One tyrosine stands out on this target, a carrier domain-containing protein from Alphaproteobacteria. It is the only tyrosine in the site, it sits on a helix among mostly greasy neighbours, and acidic residues lie close by. Carrier domains typically shuttle intermediates on a flexible arm attached to a conserved serine. The binder was an antibody Fv, made of a VH and a VL domain.

Target: MASDKGEAEITAWCVAHLAKGLRRPAEKIDPQAKFTRLGVDSAMAVYLVAELEEWLGRELAPELAFEYPTIATLARHLAGEPD

Starting design: VH: QVQLVQSGAEVKKPGSSVKVSCKASGGTLSEIVIGWVRQAPGQGLEWVGSVIPVFDRANYARKFQGRVTITADKSSNIAYMELTSLRFEDTAVYYCARVIILKAEKGPGEFSAVLDVWGQGTTVTVSS VL: QSALTQPPSASGSPGQSVTISCTGTYNDIRYLDYFSWYQQHAGKVPKLMIFENSKRPSGVPDRFSGSKSGNTASLTVSGLQAEDEADYYCSSYDRKKLQLVFGGGTKLTVL

This is the structural model for those sequences.
């Protein structure tokens, strides 16, 4: 129930959220790029995980942003994790 | 180099509100996290809360929940802290500061946070 | 009250070493893994002196050193100088709540 979002949906959400927050076109947010190349520093990445926690309705460790340092790898991990 | 410049001193009556500004220069507010710390006369530093401008989100210390609103205006590069229902004990210097998350390479917990750049402080006096 | 306990004062003579302690009073040490220290001269803004328990920012003299044992952090000021007279605050980060915590502060007097 809490993890019923798929990898594609999580990826799209992260892209849209960062595009809005950084005021960039969504096509400039490469989900395969490391967060640092997107201009997303460690603080921003930690808080992105906190935003995901709220949206997904499940508890997430903030350290996930360092273990999975791209939108693509983070989204795959979150979609594959059993609830 | 990021610098934070705060609005000037305020004298307020009990029950009123104050809104302190914190203007960033040498950097873009949408790319940083701003924390707020206060210090009552002769007392220590006290965490108030933070704003994460990229996500338009704030986190508040439990003590201030319900009375404080922390916001950011990315277009003007100004963060704000508003404290309502002022009491005499809210008399303090209010600081804004940049929050830096530090990833530990191999330590327990993997990250910590510090305040590396501080505004000059805004004195708020609550007096009848 | 603060979740981090510091002695309210400390003192030493020029050239001596002084150690200021900071002890976590919270039950769950997992949230107090890394300590930082701030120096505040009277009427001035705080300045970061130590981060990650023992690291110094650029420009902070190596006579300022930090350590941690269990839930107690220590700041040692060696070769004490008159300009070291200030208030010193320890701090840690609650990684679960994403909020900073400060100790009550220690006034260091140089005699």
């Amino acid at each position: 129930m809490a993890s019923d979002k798929g990898e594609a949906e999580i990826t799209a959400w992260c892209v849209a959220h960062l595009a809005k927050g950084l005021r960039r076109p969504a096509e400039k947010i490469d989900p395969q790029a490391k967060f640092t190349r997107l201009g997303v520093d460690s603080a921003m990445a930690v808080y992105l995980v906190a935003e995901l926690e709220e949206w997904l309705g499940r508890e997430l460790a903030p350290e996930l942003a360092f273990e999975y340092p791209t939108i693509a790898t983070l989204a795959r991990h979150l979609a594959g994790e059993p609830d | 180099q990021v610098q934070l410049v705060q609005s000037g001193a305020e004298v307020k009556k009990p029950g009123s509100s104050v809104k302190v500004s914190c203007k960033a220069s040498g950097g873009t507010l949408s790319e940083i996290v701003i924390g707020w710390v206060r210090q009552a006369p002769g007392q220590g530093l006290e965490w108030v809360g933070s704003v994460i401008p990229v996500f338009d989100r704030a986190n508040y210390a439990r003590k201030f929940q319900g009375r404080v609103t922390i916001t950011a205006d990315k277009s003007s590069n100004i963060a704000y802290m508003e404290l309502t229902s002022l009491r005499f004990e809210d008399t303090a210097v209010y600081y804004c500061a940049r929050v830096i998350i530090l990833k530990a390479e191999k330590g327990p917990g993997e990250f910590s946070a510090v305040l590396d750049v501080w505004g000059q402080g805004t004195t708020v006096t609550v007096s009848s | 009250q603060s979740a981090l306990t510091q002695p309210p004062s400390a003192s030493g003579s020029p050239g001596q070493s002084v150690t200021i302690s900071c002890t976590g009073t919270y039950n769950d040490i997992r949230y107090l893994d890394y300590f930082s220290w701030y120096q505040q001269h009277a009427g001035k803004v705080p300045k970061l002196m130590i981060f990650e328990n023992s690291k110094r920012p650029s420009g902070v003299p190596d006579r300022f050193s930090g350590s941690k044992s269990g839930n107690t952090a220590s700041l040692t000021v060696s070769g004490l100088q008159a300009e070291d007279e200030a208030d010193y605050y320890c701090s840690s980060y609650d990684r679960k709540k994403l909020q900073l915590v400060f100790g009550g502060g220690t006034k260091l007097t140089v005699l």

Residues are numbered sequentially along each chain, not by an antibody scheme. The tyrosine is Tyr47. In the starting design it was met by three VH residues, Val33 in CDR-H1 and Ile52 and Phe55 in CDR-H2, and by VL Leu98 in CDR-L3. VH Arg57 paired with target Glu51 and Glu54, VH Phe111 in CDR-H3 lay against Val46, Pro62, Glu63 and Phe66, and VL Arg95 paired with Glu63. Every structure here was modelled, and the binding outcomes were judged from those models, not from any experiment.

Each mutant below was built on the incumbent, meaning the best design up to that point, and was compared with it.

### Mutant 1: VH p.Phe111Leu

As for VH p.Phe111Leu, the binder was predicted to end up binding about as well as before, so the incumbent stayed. Phe111, in CDR-H3, had touched target Val46, Pro62, Glu63 and Phe66. Leu111 kept all of these but Val46, which VH Ile101 now reached instead. Ile101 also gained a hydrogen bond from its backbone to Ser42. Leucine is smaller than phenylalanine but still hydrophobic, which probably explains why so little changed.

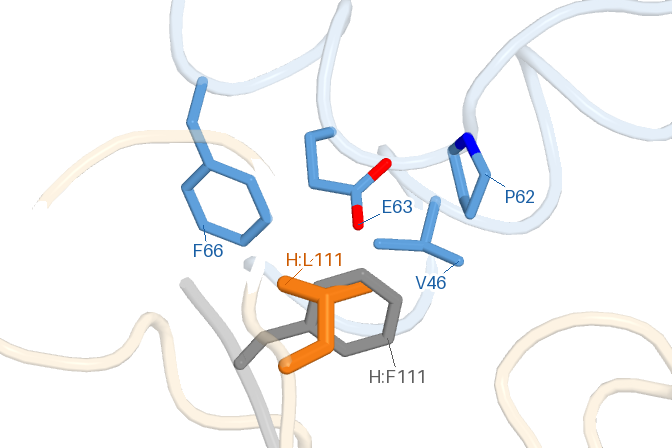
Close-up of VH p.Phe111Leu, with the old side chain in gray, the new one in orange and target residues Val46, Pro62, Glu63 and Phe66 in blue. These views use one predicted model apiece and draw its polar contacts as dashes; the description keeps to bonds found in a majority of the models.

### Mutant 2: VH p.Asn59Lys

For binding to the target, VH p.Asn59Lys was predicted to be beneficial, and the mutant became the incumbent. Asn59, near the end of CDR-H2, had only grazed target Tyr47, and Lys59 made no lasting contact of its own. The whole pose moved, however. VH Lys103 now formed a salt bridge with target Asp41 and VH Pro108 met Phe66, while VH Val33 lost Tyr47 and VH Phe55 lost Leu18. The gain may have come from this rearrangement, but the contacts don't show how the mutation caused it.

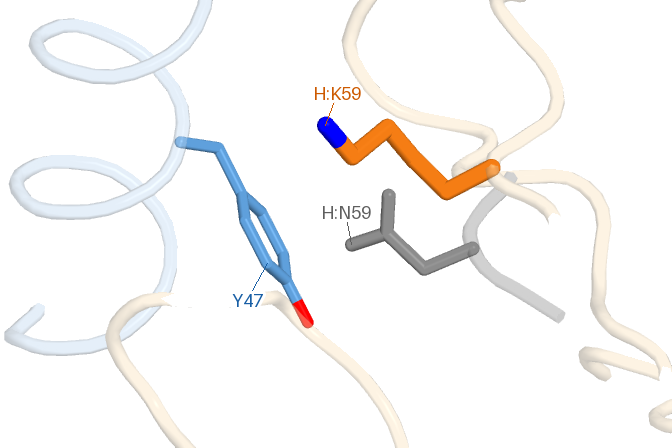
Close-up of VH p.Asn59Lys beside target residue Tyr47.

### Mutant 3: VH p.Val54Phe

Binding with VH p.Val54Phe was predicted to improve, and this mutant replaced the incumbent. Val54, in CDR-H2, had touched target Gly21 and Met44. Phe54 kept both and added Leu18 and Leu22. The pose shifted again: VH Val33 regained Tyr47 and VH Phe55 reached Met44, but the salt bridge between VH Lys103 and Asp41 was lost. The likeliest reason for the gain is that a larger hydrophobic side chain covered more of a greasy patch.

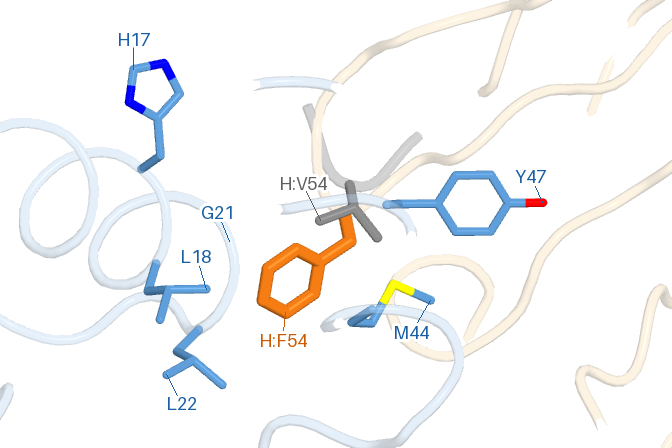
Close-up of VH p.Val54Phe with target residues His17, Leu18, Gly21, Leu22, Met44 and Tyr47.

### Mutant 4: VL p.Leu98Trp

As a result of VL p.Leu98Trp, predicted affinity toward the target was lost, and by a large margin; the incumbent stayed. Leu98, in CDR-L3, had rested on target Val46 and Tyr47. Trp98 kept Val46, gave up Tyr47, and picked up Ala50, Pro62 and a hydrogen bond to Glu53. Its neighbours paid for this. VL Tyr93 lost its hydrogen bond to Tyr47, and VL Lys96 lost its salt bridge with Glu53 and its contact with Glu59. Tryptophan's bulk probably crowded out these polar contacts.

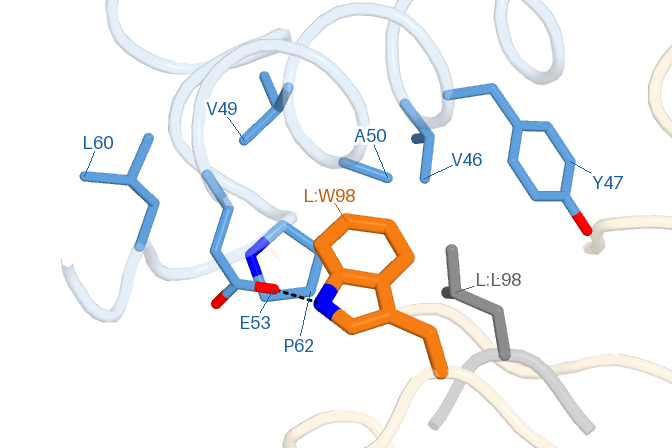
Close-up of VL p.Leu98Trp with target residues Val46, Tyr47, Val49, Ala50, Glu53, Leu60 and Pro62.

### Mutant 5: VH p.Ile52Phe

Following VH p.Ile52Phe, this binder was predicted to bind the target far more strongly, and it became the incumbent. Ile52, in CDR-H2, had touched only target Tyr47. Phe52 held Tyr47 and also covered Ala43 and Met44. Around it, VH Glu31 gained Met44 and VH Ile101 gained Val46, while VL Tyr93 lost its hydrogen bond to Tyr47. The larger aromatic ring seems to have suited this hydrophobic stretch of the target, with more surface to bury.

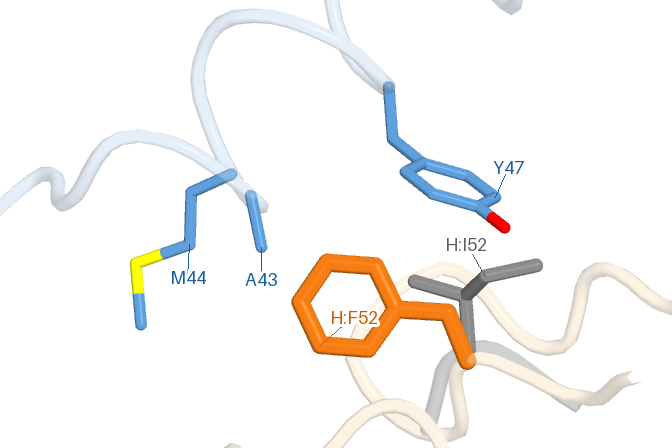
Close-up of VH p.Ile52Phe with target residues Ala43, Met44 and Tyr47.

### Mutant 6: VH p.Phe54Leu

Engagement of the target by the VH p.Phe54Leu variant was predicted to wane sharply, and the incumbent was kept. Phe54 had covered target Leu18, Gly21, Leu22 and Met44. Leu54 held Gly21 and Met44, added Tyr47, and lost both leucines. The pose shifted too, and VH Phe52 let go of Ala43 and Met44. Leucine is smaller than phenylalanine, so it may have been unable to fill the space the ring had occupied.

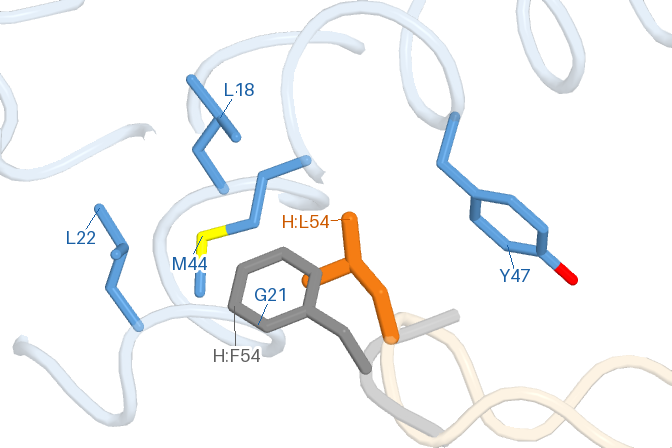
Close-up of VH p.Phe54Leu with target residues Leu18, Gly21, Leu22, Met44 and Tyr47.

### Mutant 7: VH p.Glu110Leu

As for VH p.Glu110Leu, the binder was predicted to end up binding about as well as before, and the incumbent stayed. Glu110, in CDR-H3, had only brushed target Glu63 and Phe66. Leu110 made a firmer contact with Glu63. A hydrophobic side chain has little to offer an acidic one beyond simple packing, which may be why the extra contact counted for little.

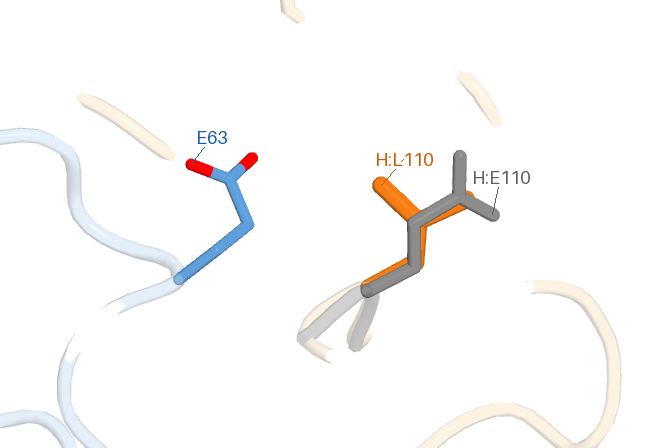
Close-up of VH p.Glu110Leu beside target residue Glu63.

### Mutant 8: VH p.Phe54Trp

For binding to the target, VH p.Phe54Trp was predicted to be strongly detrimental, so the incumbent was retained. This was the CDR-H2 position that had already been tried as leucine. Trp54 still touched target Gly21, Leu22 and Met44, and only Leu18 was lost. That is a small change for so large a predicted drop, and the contacts don't fully account for it. Tryptophan may simply have been too big for the space.

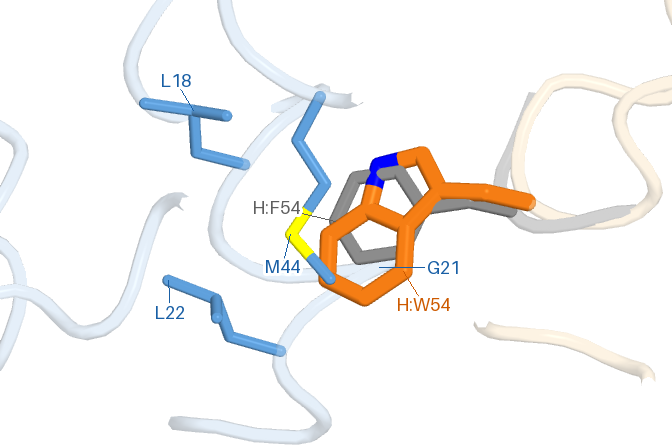
Close-up of VH p.Phe54Trp with target residues Leu18, Gly21, Leu22 and Met44.

### Mutant 9: VH p.Val33Ala

Binding with VH p.Val33Ala was predicted to worsen greatly, and the incumbent stayed. Val33, in CDR-H1, had made only light contact with target Ala43 and Tyr47, and Ala33 made none that lasted. The pose shifted: VH Phe54 moved onto Ala43 and Tyr47, VH Phe52 lost Ala43 and Met44, and VH Glu31 lost Met44. A new salt bridge between VH Lys59 and Glu54 did not make up for this. The smaller alanine may have left a gap that let the neighbouring residues move.

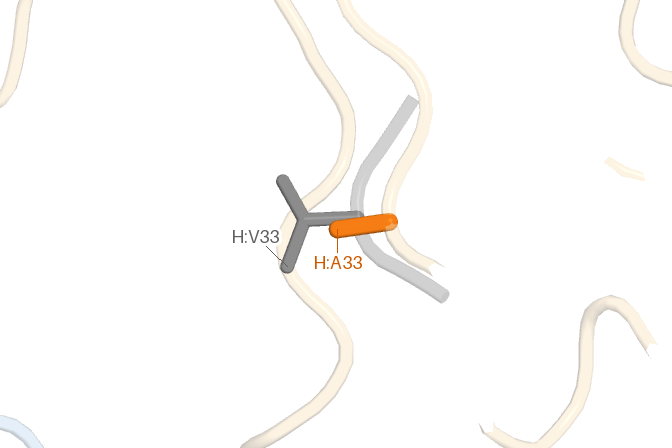
Close-up of VH p.Val33Ala, with the old binder laid onto the new pose and no target residue close enough to be drawn.

### Mutant 10: VH p.Arg57Phe

As a result of VH p.Arg57Phe, predicted affinity toward the target was lost, though less severely than in the mutant before it, and the incumbent stayed. Arg57, in CDR-H2, had lain against target Tyr47 and formed salt bridges with Glu51 and Glu54. Phe57 touched all three and Ala50 as well, but it had no charge to offer. Losing the positive charge beside two acidic residues is the likely reason.

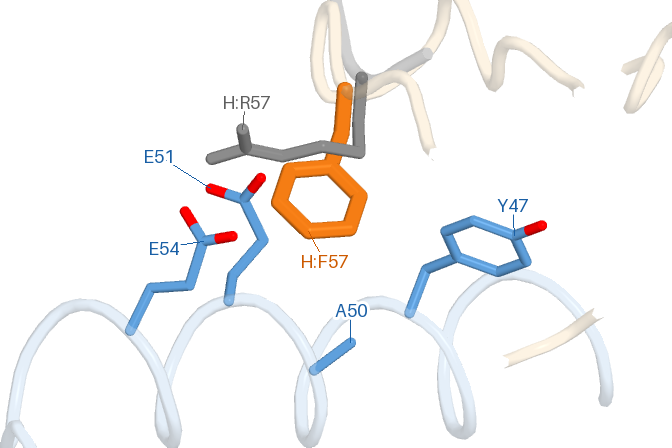
Close-up of VH p.Arg57Phe with target residues Tyr47, Ala50, Glu51 and Glu54.

### Mutant 11: VH p.Phe55Tyr

Following VH p.Phe55Tyr, this binder was predicted to bind the target about as strongly as before, and the incumbent was unchanged. Phe55, in CDR-H2, had touched target Met44, Tyr47, Leu48 and Glu51. Tyr55 kept all four and added a hydrogen bond to the backbone of Met44. The two side chains share an aromatic ring of similar size, which probably preserved the fit, and the extra hydrogen bond brought no clear predicted benefit.

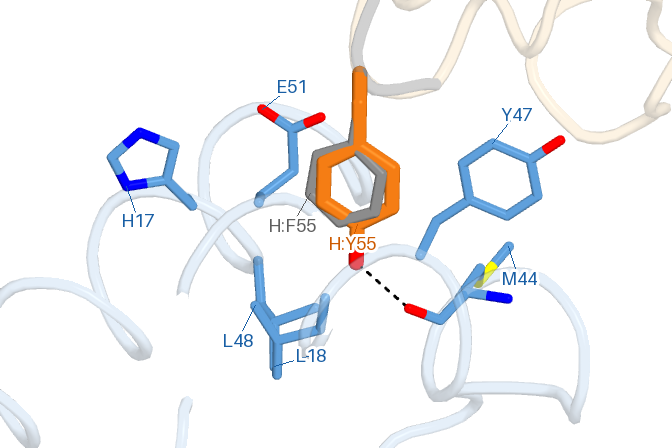
Close-up of VH p.Phe55Tyr with target residues His17, Leu18, Met44, Tyr47, Leu48 and Glu51.

### Mutant 12: VH p.Lys103Pro

Engagement of the target by the VH p.Lys103Pro variant was predicted to persist essentially unchanged, and the incumbent stayed. Lys103, in CDR-H3, had rested on target Phe66. Pro103 did the same and also met Ser42, while VH Ile101 lost Tyr47. In the incumbent the lysine had no acidic partner on the target, so its charge was probably not doing much there.

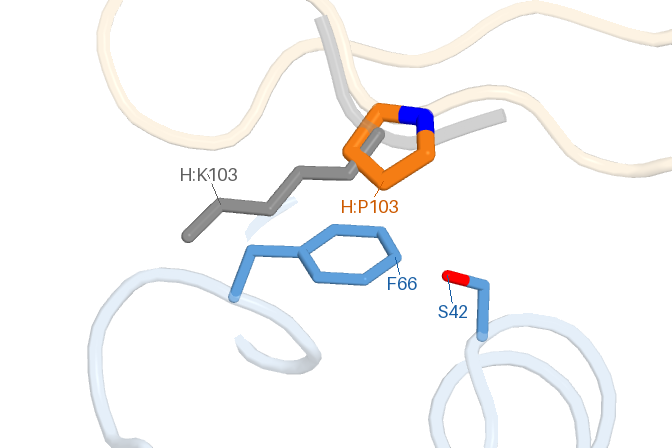
Close-up of VH p.Lys103Pro with target residues Ser42 and Phe66.

### Mutant 13: VL p.Lys96Arg

As for VL p.Lys96Arg, the binder was predicted to end up binding about as well as before, and the incumbent was kept. Lys96, in CDR-L3, had formed salt bridges with target Glu53 and Glu59 and a hydrogen bond to the backbone of Leu60. Arg96 kept all of these and added a contact with Pro62, while VH Arg57 lost its salt bridge with Glu54. Both side chains are long and positively charged, so the swap probably preserved what mattered at this position.

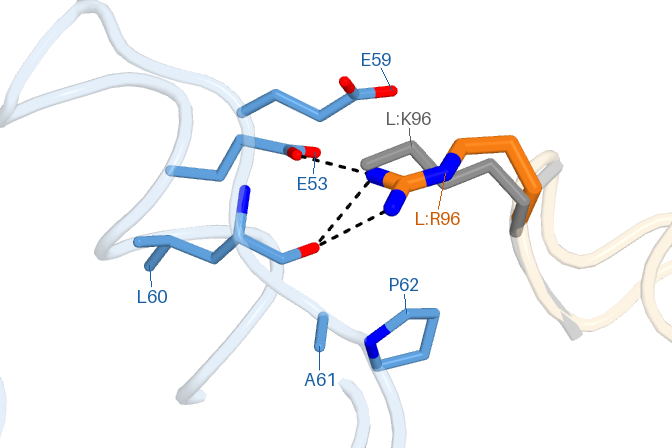
Close-up of VL p.Lys96Arg with target residues Glu53, Glu59, Leu60, Ala61 and Pro62.

### Mutant 14: VL p.Arg30Gly

For binding to the target, VL p.Arg30Gly was predicted to be neutral, and the incumbent stayed. Arg30, in CDR-L1, had made no lasting contact with the target, and neither did Gly30. The one recorded difference was at the next residue, VL Tyr31, which lost Pro62. A side chain that was not engaging the target probably had little to lose.

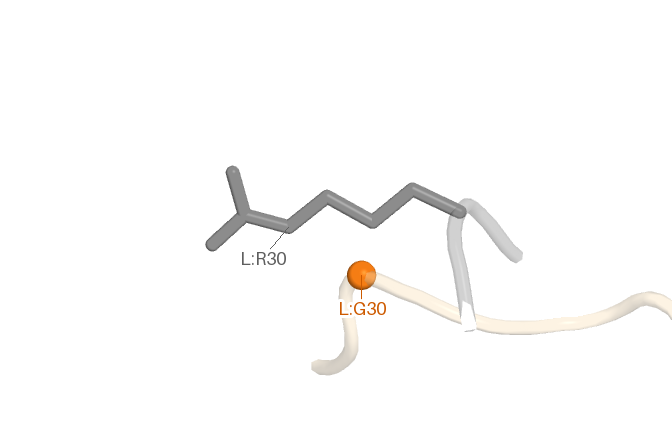
Close-up of VL p.Arg30Gly, with no target residue close enough to be drawn.

### Mutant 15: VH p.Phe111Glu

Binding with VH p.Phe111Glu was predicted to worsen greatly, and the incumbent was kept. Phe111 had been set against target Val46, Pro62 and Phe66. With Glu111 the modelling gave no binding pose that could be trusted, so there were no new contacts to compare. A negative charge is a poor match for this hydrophobic surface, which probably explains why glutamate failed where the earlier leucine had been tolerated.

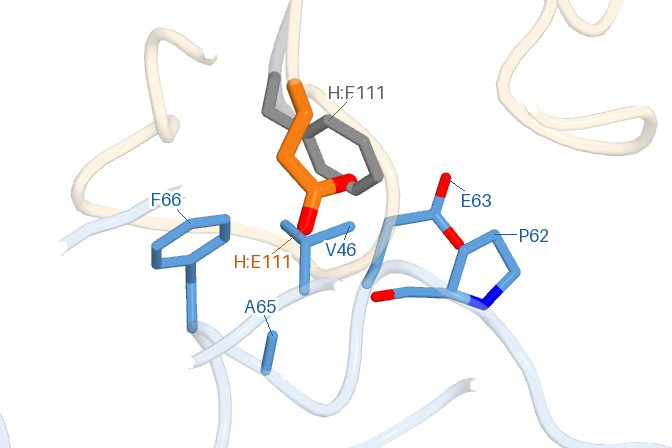
Close-up of VH p.Phe111Glu, with the variant laid onto the earlier design's pose beside target residues Val46, Pro62, Glu63, Ala65 and Phe66.

### Mutant 16: VH p.Phe54Tyr

As a result of VH p.Phe54Tyr, predicted affinity toward the target was lost by a large margin, and the incumbent stayed. Phe54 had covered target Leu18, Gly21, Leu22 and Met44. Tyr54 kept only Met44 and turned up against Ala43 and Tyr47 instead. The pose shifted, and VH Phe52 again lost Ala43 and Met44. Tyrosine is close to phenylalanine in size, so its added polar hydroxyl may have been what sat badly among the leucines.

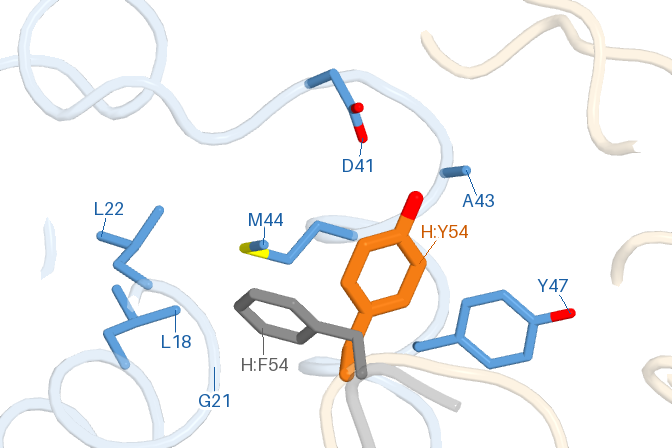
Close-up of VH p.Phe54Tyr with target residues Leu18, Gly21, Leu22, Asp41, Ala43, Met44 and Tyr47.

### Mutant 17: VH p.Arg57Leu

Following VH p.Arg57Leu, this binder was predicted to bind the target more weakly, and the incumbent stayed. Leu57 still touched target Tyr47 and Glu51, but the salt bridges with Glu51 and Glu54 were gone. VH Ile101 also lost Val46 and Tyr47, as it had with Phe57. Two uncharged replacements now pointed the same way, which suggests that the positive charge mattered here.

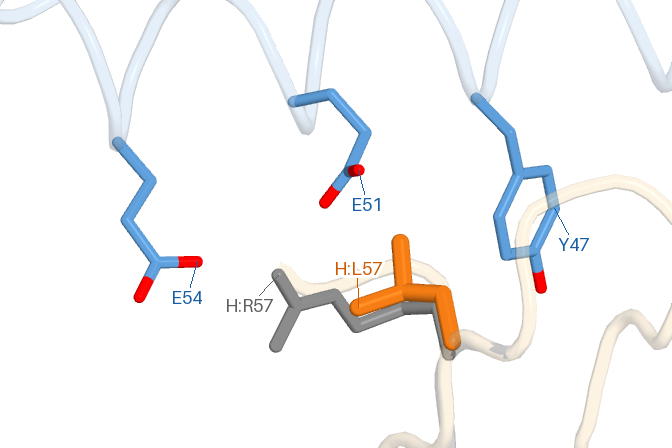
Close-up of VH p.Arg57Leu with target residues Tyr47, Glu51 and Glu54.

### Mutant 18: VL p.Tyr31Thr

Engagement of the target by the VL p.Tyr31Thr variant was predicted to persist largely unchanged, and the incumbent stayed. Tyr31, in CDR-L1, had rested on target Pro62, and Thr31 made no lasting contact. VL Arg30, idle until then, formed a salt bridge with Glu63. That new pairing may have offset the lost contact.

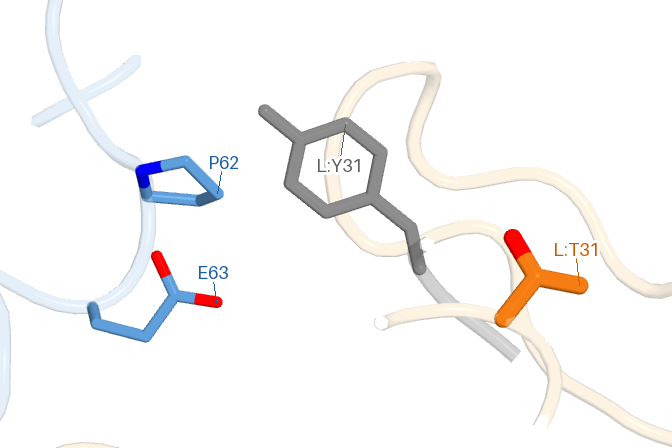
Close-up of VL p.Tyr31Thr with target residues Pro62 and Glu63.

### The best design

The overall best was the mutant carrying VH p.Asn59Lys/p.Val54Phe/p.Ile52Phe. It was predicted to bind far better than the starting design, through an interface modelled with confidence.

Final design: VH: QVQLVQSGAEVKKPGSSVKVSCKASGGTLSEIVIGWVRQAPGQGLEWVGSVFPFFDRAKYARKFQGRVTITADKSSNIAYMELTSLRFEDTAVYYCARVIILKAEKGPGEFSAVLDVWGQGTTVTVSS VL: QSALTQPPSASGSPGQSVTISCTGTYNDIRYLDYFSWYQQHAGKVPKLMIFENSKRPSGVPDRFSGSKSGNTASLTVSGLQAEDEADYYCSSYDRKKLQLVFGGGTKLTVL

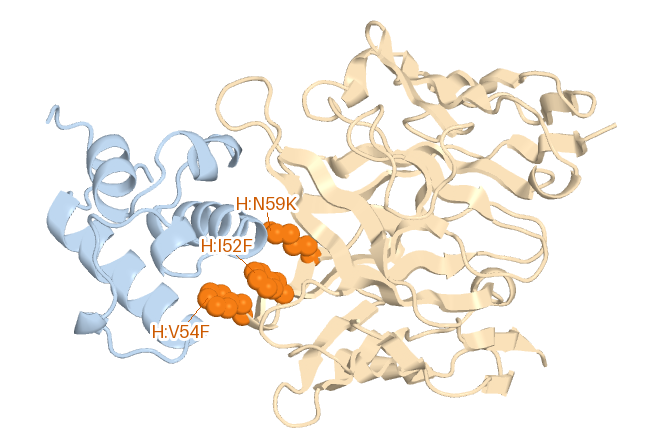
The whole final complex, with the target in pale blue, the binder in pale orange and the side chains that differ from the start as orange spheres.

### What this target wants from a binder

The predictions favor a CDR-H2 that presents aromatic residues to the greasy helical surface around target Met44 and Tyr47. VH position 54 was the most exacting. Phenylalanine, which reached Leu18, Gly21, Leu22 and Met44, was preferred to valine, leucine, tryptophan and tyrosine. At position 52, phenylalanine was much better than isoleucine. Position 55 accepted either phenylalanine or tyrosine.

Position 57 should carry a positive charge for Glu51 and Glu54, since both phenylalanine and leucine weakened predicted binding. In VL, position 96 likewise suits a long, positively charged side chain facing Glu53 and Glu59, although only lysine and arginine were compared. Lysine at VH position 59 was favored over asparagine, for reasons the contacts leave open.

VH position 111 needs a hydrophobic side chain against Val46, Pro62 and Phe66. Phenylalanine and leucine both served, and an acid should be avoided. Valine at VH position 33 is worth keeping despite its light contacts, as alanine came with a shifted pose and a large predicted loss. At VL position 98, leucine should not give way to tryptophan. VH positions 103 and 110 and VL positions 30 and 31 tolerated the single change tried at each, so they look like the freer places to vary.